Interviewer: The target is an immunity protein 63 domain-containing protein from Clostridia, possibly just one domain of it: MQRNKSNEIARDIIRTAKETFNEKINNITLFNLTDEPYKMFSIKCTIYNYFVLVFNYDRGHFGCNIVCGDDAIALPNDREWDNDCDFAAFWKNVDEQIRLRIPDKYLQAYGWL

The starting design is a 78-residue minibinder: MHKTMIVKVKIDGKEREFEVPIPKEGEAHTSFTVKSLDDGLKVLASVYVDSDGYITLVEVQSFKTGELAEKKINEKIN

Predicted structure:
């Protein structure tokens, strides 16, 4: 057992997000970080300078939403964390969902197509 | 809106200054892309805060070379 604290889980999730998105992710903030009575935290970030995402982790259950003003659009990535969790695959799936929602001409203008 | 601090580190062969966003109250970490005030070198600046509200570490990583530079600090966020 290598990792017990929310901080360590969050660092792995942030690290893999940075590796997946490279320059396409920015404005990463980690907040609501707790270990008591359960491990919980949230990560907010900006993707492609286009969407704001909020990643929520709660008692081994995690997922990601696009924030749109007062509303949120859930991405279909409802998962339970375990020791074999592949966050890189998770972020790759998030990236696929995000790109479907960004106009191609916008991505081309930034050289991200 | 995040407040900023000036961080001076040696990265990609020379001393550079960055205006780095710092965590707000309740945030444990930030990572923001910033450009060197000296020459515009683009880096990802990450700031870490301990449970007592002190900034303990700033990391910058060059998008040009991949070099990672660290600066340990002990500054209270208020």
């Amino acid at each position: 057992m290598q990792r017990n604290k929310s901080n360590e889980i969050a660092r792995d999730i942030i690290r893999t997000a940075k590796e997946t998105f490279n320059e396409k992710i920015n404005n990463i903030t980690l907040f609501n970080l707790t270990d008591e009575p359960y491990k919980m935290f949230s990560i907010k970030c900006t993707i492609y300078n286009y969407f704001v995402l909020v990643f929520n982790y709660d008692r081994g259950h995690f997922g990601c939403n696009i924030v749109c003003g007062d509303d949120a659009i859930a991405l279909p990535n409802d998962r339970e964390w375990d020791n074999d969790c592949d966050f890189a695959a998770f972020w790759k799936n998030v990236d696929e969902q995000i790109r479907l929602r960004i106009p191609d001409k916008y991505l081309q203008a930034y050289g991200w197509l | 809106m995040h407040k900023t601090m000036i961080v001076k580190v040696k990265i990609d062969g020379k001393e550079r200054e960055f205006e780095v966003p710092i965590p707000k109250e309740g945030e444990a970490h930030t990572s923001f892309t910033v450009k060197s005030l000296d020459d515009g070198l683009k880096v990802l600046a990450s700031v870490y805060v301990d449970s007592d509200g002190y900034i303990t570490l700033v990391e910058v990583q060059s998008f040009k070379t991949g070099e990672l530079a660290e600066k340990k600090i002990n500054e209270k966020i208020n």

Where do they meet?

Designer: The binder's third strand pairs with the target backbone from N27 to L30. Nearby, the target offers helical R11 and K18 and a loop that includes E23 and N26. All structures and outcomes here are computed, not measured, with each effect resting on how a prediction rates the interface.

Interviewer: The starting design is our first template. What does A28->L do?

Designer: Binder A28, in the third strand, pairs backbones with target L30 and rests against it. The swap comes out far behind in the prediction. No reliable pose emerges, so crowding by the larger leucine is only a guess.

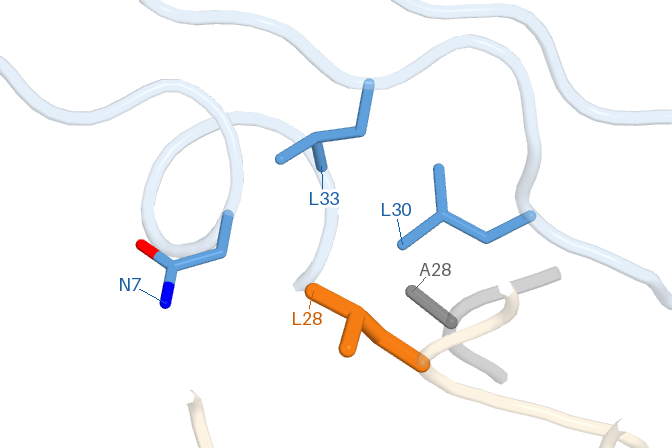
A28->L near target N7, L30 and L33, with the old side chain gray, the new one orange and target residues blue. Each close-up shows one of several predicted models, with close polar atoms joined by dashes; the text goes by what most predictions agree on, which may be fewer bonds.

Interviewer: What about H29->Y, T30->A and F32->N, along that strand?

Designer: H29 touches target I14 and L30, T30 grazes I28 and T29, and F32 lies against N27 and T29. Together the swaps bring a large predicted loss. The binder cannot be placed confidently, and no single swap can be blamed.

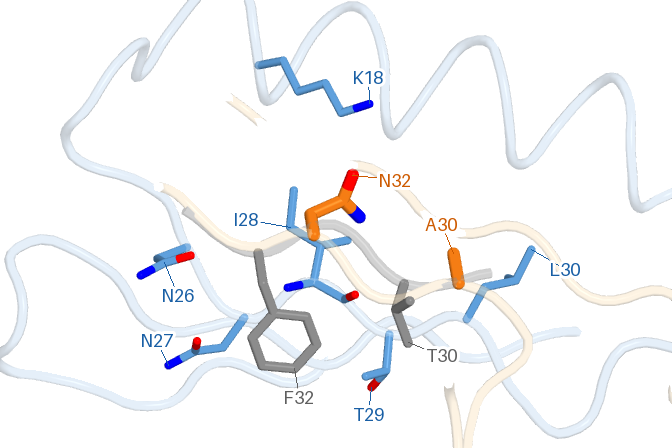
F32->N and T30->A, overlaid on the template's pose, near target K18 and N26 through L30.

Interviewer: And T33->N alone?

Designer: T33, further along the strand, hydrogen-bonds to target N26. This is a large predicted gain and becomes the template. N33 keeps a backbone bond to N26 and adds bonds to the target backbone at E23 and I25, while binder F63 picks up target N22. The longer amide side chain probably reaches loop atoms that threonine cannot.

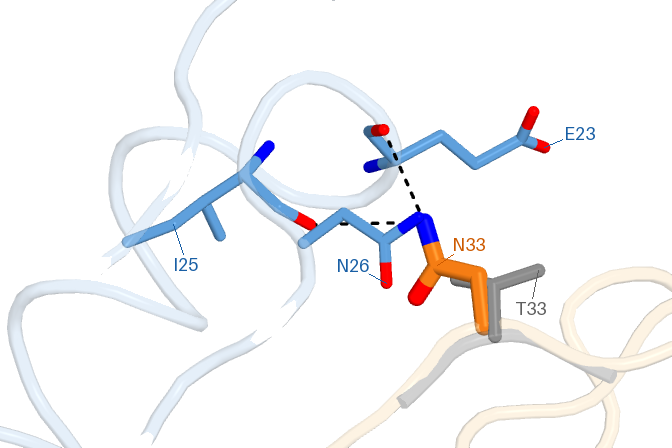
T33->N beside target E23, I25 and N26.

Interviewer: How do H2->F, H29->Y, F32->M and L44->Q fare?

Designer: Loop residue H2 grazes target T29, H29 and F32 sit as before, and fourth-strand L44 leans on target K18. The set comes out ahead in the prediction, and all four carry forward. Y29 adds packing with target I28 and a hydrogen bond to K18, which binder S31 gives up. Q44 still touches K18, while F2 and M32 make little contact. Tyrosine may help, but its contribution is not isolated.

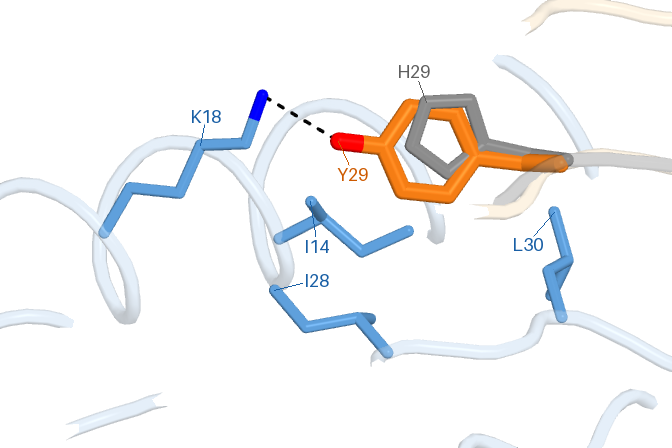
H29->Y among target I14, K18, I28 and L30.

Interviewer: What happens with F2->R, Y29->D and M32->F?

Designer: Of the three, only Y29 has substantial contacts, with target I14, K18, I28 and L30. A predicted gain makes this the template. D29 forms a salt bridge with target R11, F32 rests on N27 again, and R2 brushes T29. Binder S31 regains its bond to K18, and the backbone of binder V49 bonds to R11. Charge pairing is a plausible contributor, as is the restored phenylalanine.

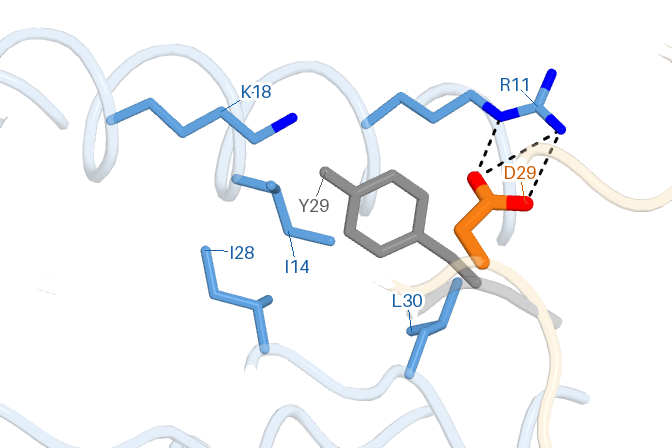
Y29->D with target R11, I14, K18, I28 and L30.

Interviewer: Suppose the strand takes A28->W, D29->W, T30->L and S31->M.

Designer: A28 touches target L30, D29 pairs with R11, T30 rests on T29, and S31 bonds to K18. The variant falls far behind in the prediction. Strand pairing survives and W28 reaches target L33, but the salt bridge goes, as do the bonds from binder S31, S46 and V49. Added hydrophobic bulk apparently cannot replace that polar network.

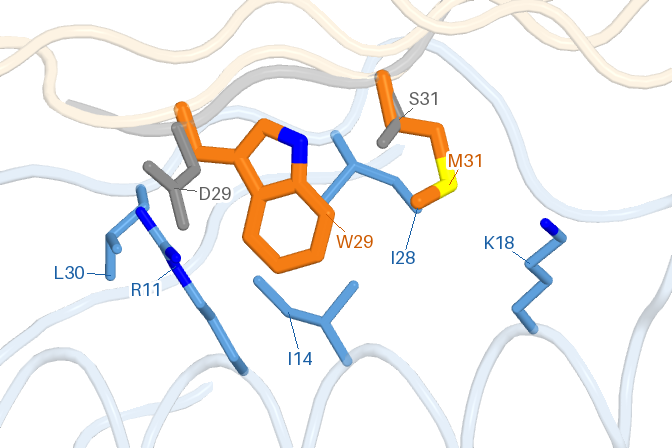
S31->M and D29->W near target R11, I14, K18, I28 and L30.

Interviewer: And A28->T, S31->L and N33->L?

Designer: A28 and S31 pair with the target strand, S31 also bonds to K18, and N33 holds the target loop. The predicted loss is large, with no dependable pose. Leucine side chains cannot hydrogen-bond, which may matter, though the change at 28 could also contribute.

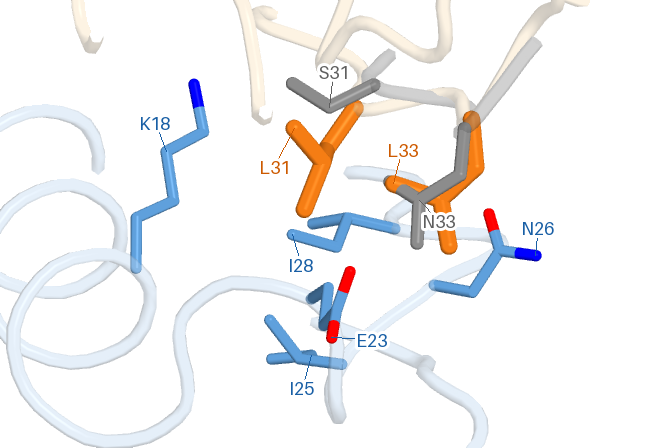
S31->L and N33->L, overlaid on the template's pose, near target K18, E23, I25, N26 and I28.

Interviewer: What does a trial of D29->E, N33->H and F63->H show?

Designer: D29 pairs with target R11, N33 bonds to the E23 and I25 backbone, and loop residue F63 covers target N22 and E23. It comes out behind in the prediction. E29 keeps the salt bridge, but H33 lacks the bond to E23, H63 misses N22, and binder V49 releases R11. Any of these might account for the loss.

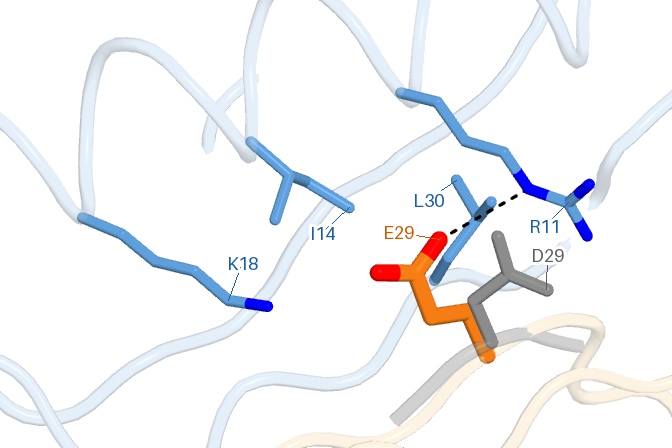
D29->E beside target R11, I14, K18 and L30.

Interviewer: How about E27->W?

Designer: Binder E27, in the loop just before the pairing strand, lies against target T29. This swap alone gives a large predicted loss. Without a trustworthy pose, the contacts cannot say whether added bulk or lost charge is responsible.

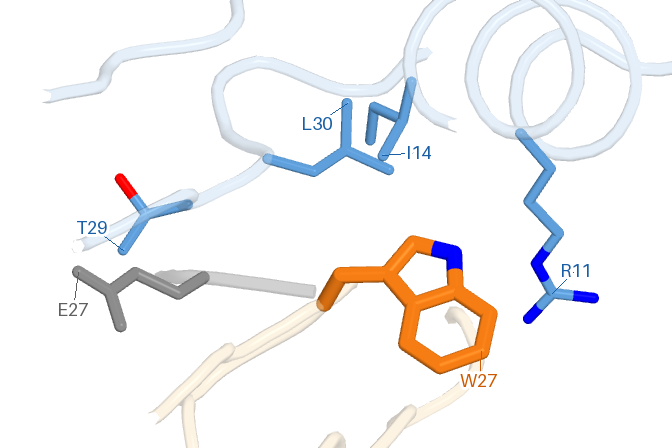
E27->W, overlaid on the template's pose, near target R11, I14, T29 and L30.

Interviewer: What follows from Q44->K?

Designer: Q44 rests against target K18. The prediction is about level, so the template keeps glutamine. K44 still touches K18 and bonds to the backbone of target I25, but binder N33 loses its own bond there. One bond seems to be traded for another.

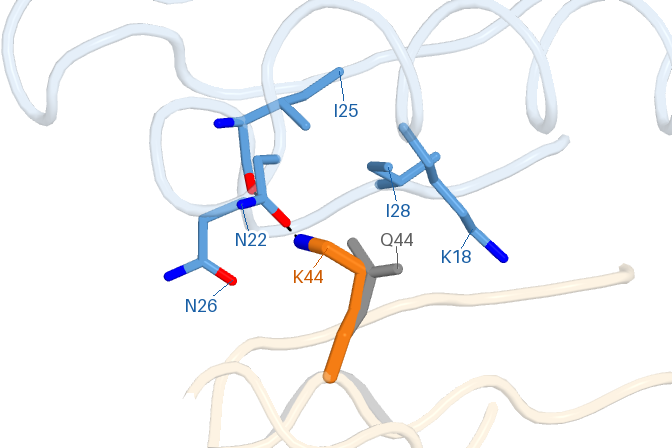
Q44->K with target K18, N22, I25, N26 and I28.

Interviewer: And S31->T?

Designer: S31 bonds to target K18 and pairs backbones with N27 and I28. There is no clear predicted change, and serine stays. T31 keeps those bonds and adds packing against K18, to which binder Y48 now also bonds. The shared hydroxyl probably makes the two interchangeable.

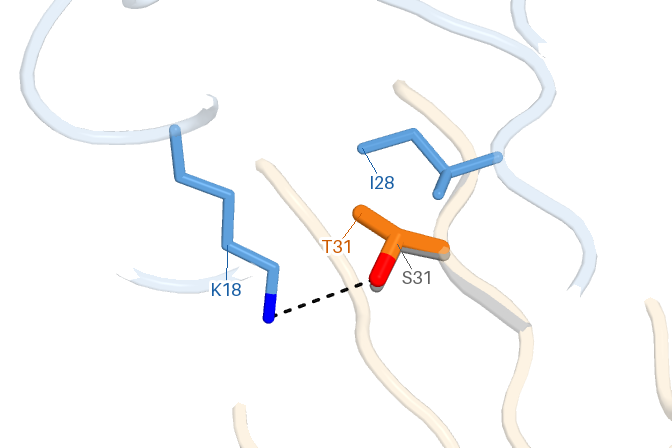
S31->T beside target K18 and I28.

Interviewer: What about E27->K, D29->A, S46->T and Y48->I together?

Designer: E27 touches target T29 and D29 pairs with R11. On the binder's fourth strand, S46 bonds to target K18 and Y48 lies against R11. The combination lands far behind in the prediction, with its placement uncertain. Removing two acids and adding a lysine may suit this positively charged site poorly, but the four effects cannot be separated.

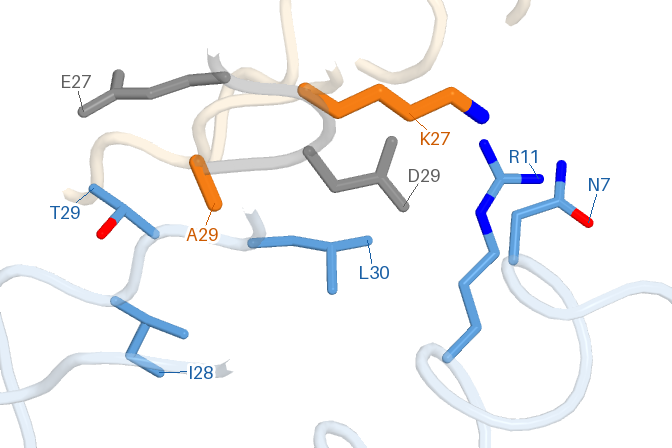
D29->A and E27->K, overlaid on the template's pose, near target N7, R11, I28, T29 and L30.

Interviewer: How does S46->N compare?

Designer: The serine hydrogen-bonds to target K18. The variant comes out roughly even in the prediction and is not carried forward. N46 bonds to the same lysine, suggesting that either small polar side chain can serve.

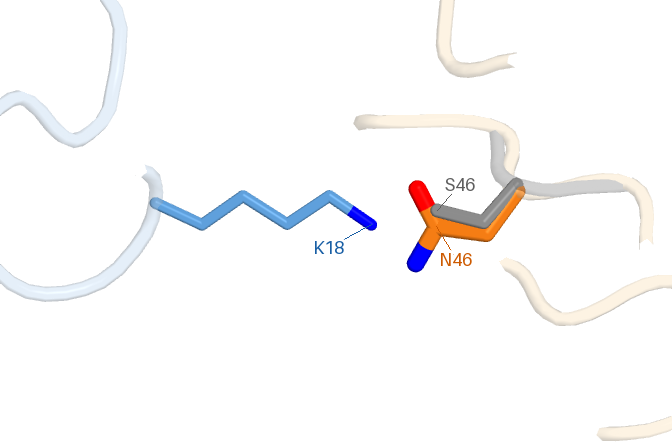
S46->N next to target K18.

Interviewer: What does D29->L do?

Designer: D29 makes the salt bridge with target R11 and pairs backbones with L30. The prediction is essentially unchanged, so aspartate remains. L29 keeps the pairing and settles against target I14, while the salt bridge and the contacts of binder T30 and V49 disappear. Hydrophobic packing seems to compensate, so the salt bridge looks optional.

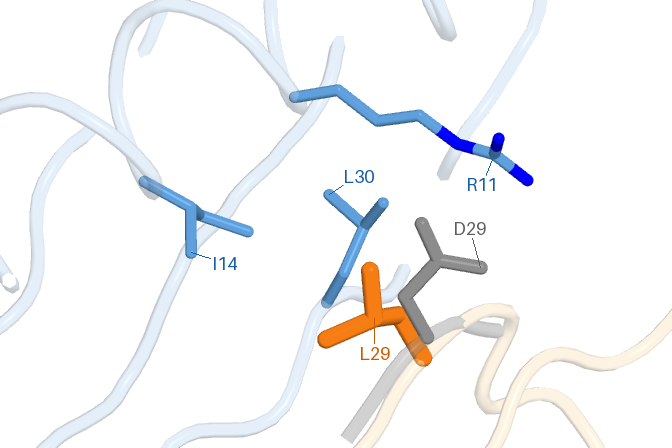
D29->L among target R11, I14 and L30.

Interviewer: And F63->M?

Designer: F63 covers target N22 and E23. The result is a predicted tie, leaving the template as it is. M63 touches only E23, and binder S31 loses its bond to K18. Neither lost contact appears essential here.

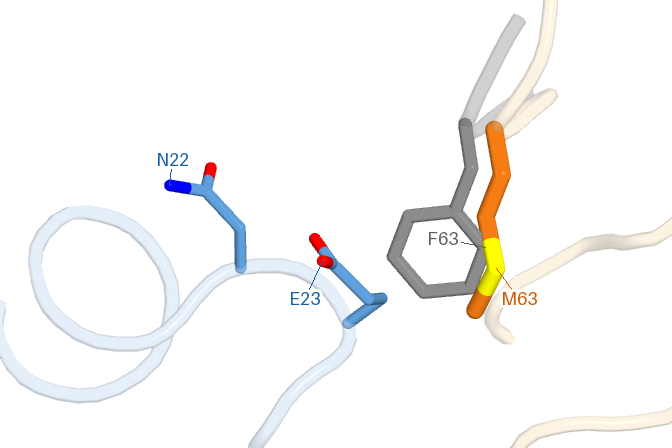
F63->M beside target N22 and E23.

Interviewer: What comes of S31->W, Q44->E and S46->F?

Designer: All three old residues meet target K18, the serines through hydrogen bonds. The trial gives a large predicted loss. E44 gains a salt bridge with K18, but W31 no longer bonds to K18 or N27, and F46 finds no lasting contact. Binder N33 loses its bonds to target E23 and I25, and V49 its bond to R11. The bulky rings may shift the binder away from the loop.

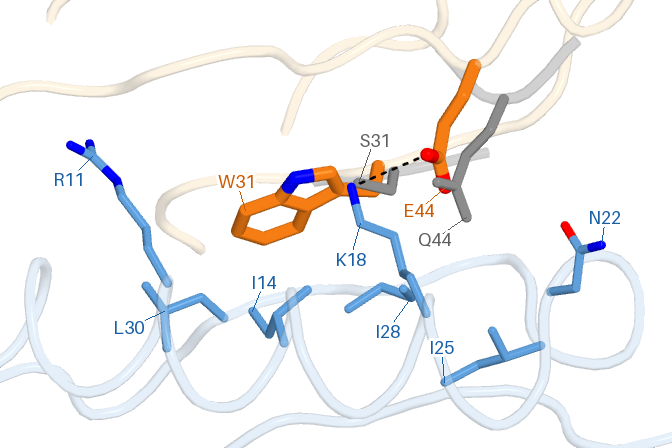
S31->W and Q44->E near target R11, I14, K18, N22, I25, I28 and L30.

Interviewer: Which design ranks best overall?

Designer: The template from the fifth trial, which is far ahead of the start in the prediction and has a confidently modelled interface. Its net swaps are H2->R, H29->D, T33->N and L44->Q: MRKTMIVKVKIDGKEREFEVPIPKEGEADTSFNVKSLDDGLKVQASVYVDSDGYITLVEVQSFKTGELAEKKINEKIN

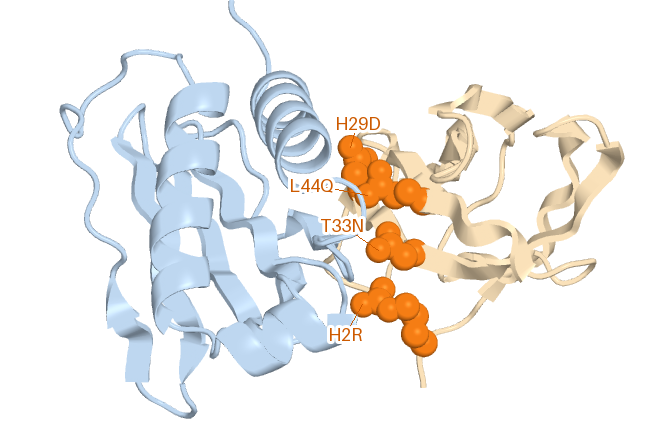
The final complex, with the target pale blue, the binder pale orange and side chains that differ from the start as orange spheres.

Interviewer: So what does this target want from a binder?

Designer: The predictions favor a strand, binder positions 28 to 33, paired with the target backbone. Asparagine at 33, bonding into the target loop, has the clearest support. Position 29 accepts either aspartate facing target R11 or leucine against I14. Around target K18, they favor small polar side chains, serine or threonine at 31 and serine or asparagine at 46, with glutamine or lysine at 44. Phenylalanine or methionine serves at 63. Binder F32 and Y48 supply packing, though neither is tested alone.

The predictions argue against leucine at 28 and tryptophan at 27, so keep alanine and glutamate there. They also disfavor large hydrophobic residues at 31, although that evidence comes only from combined swaps.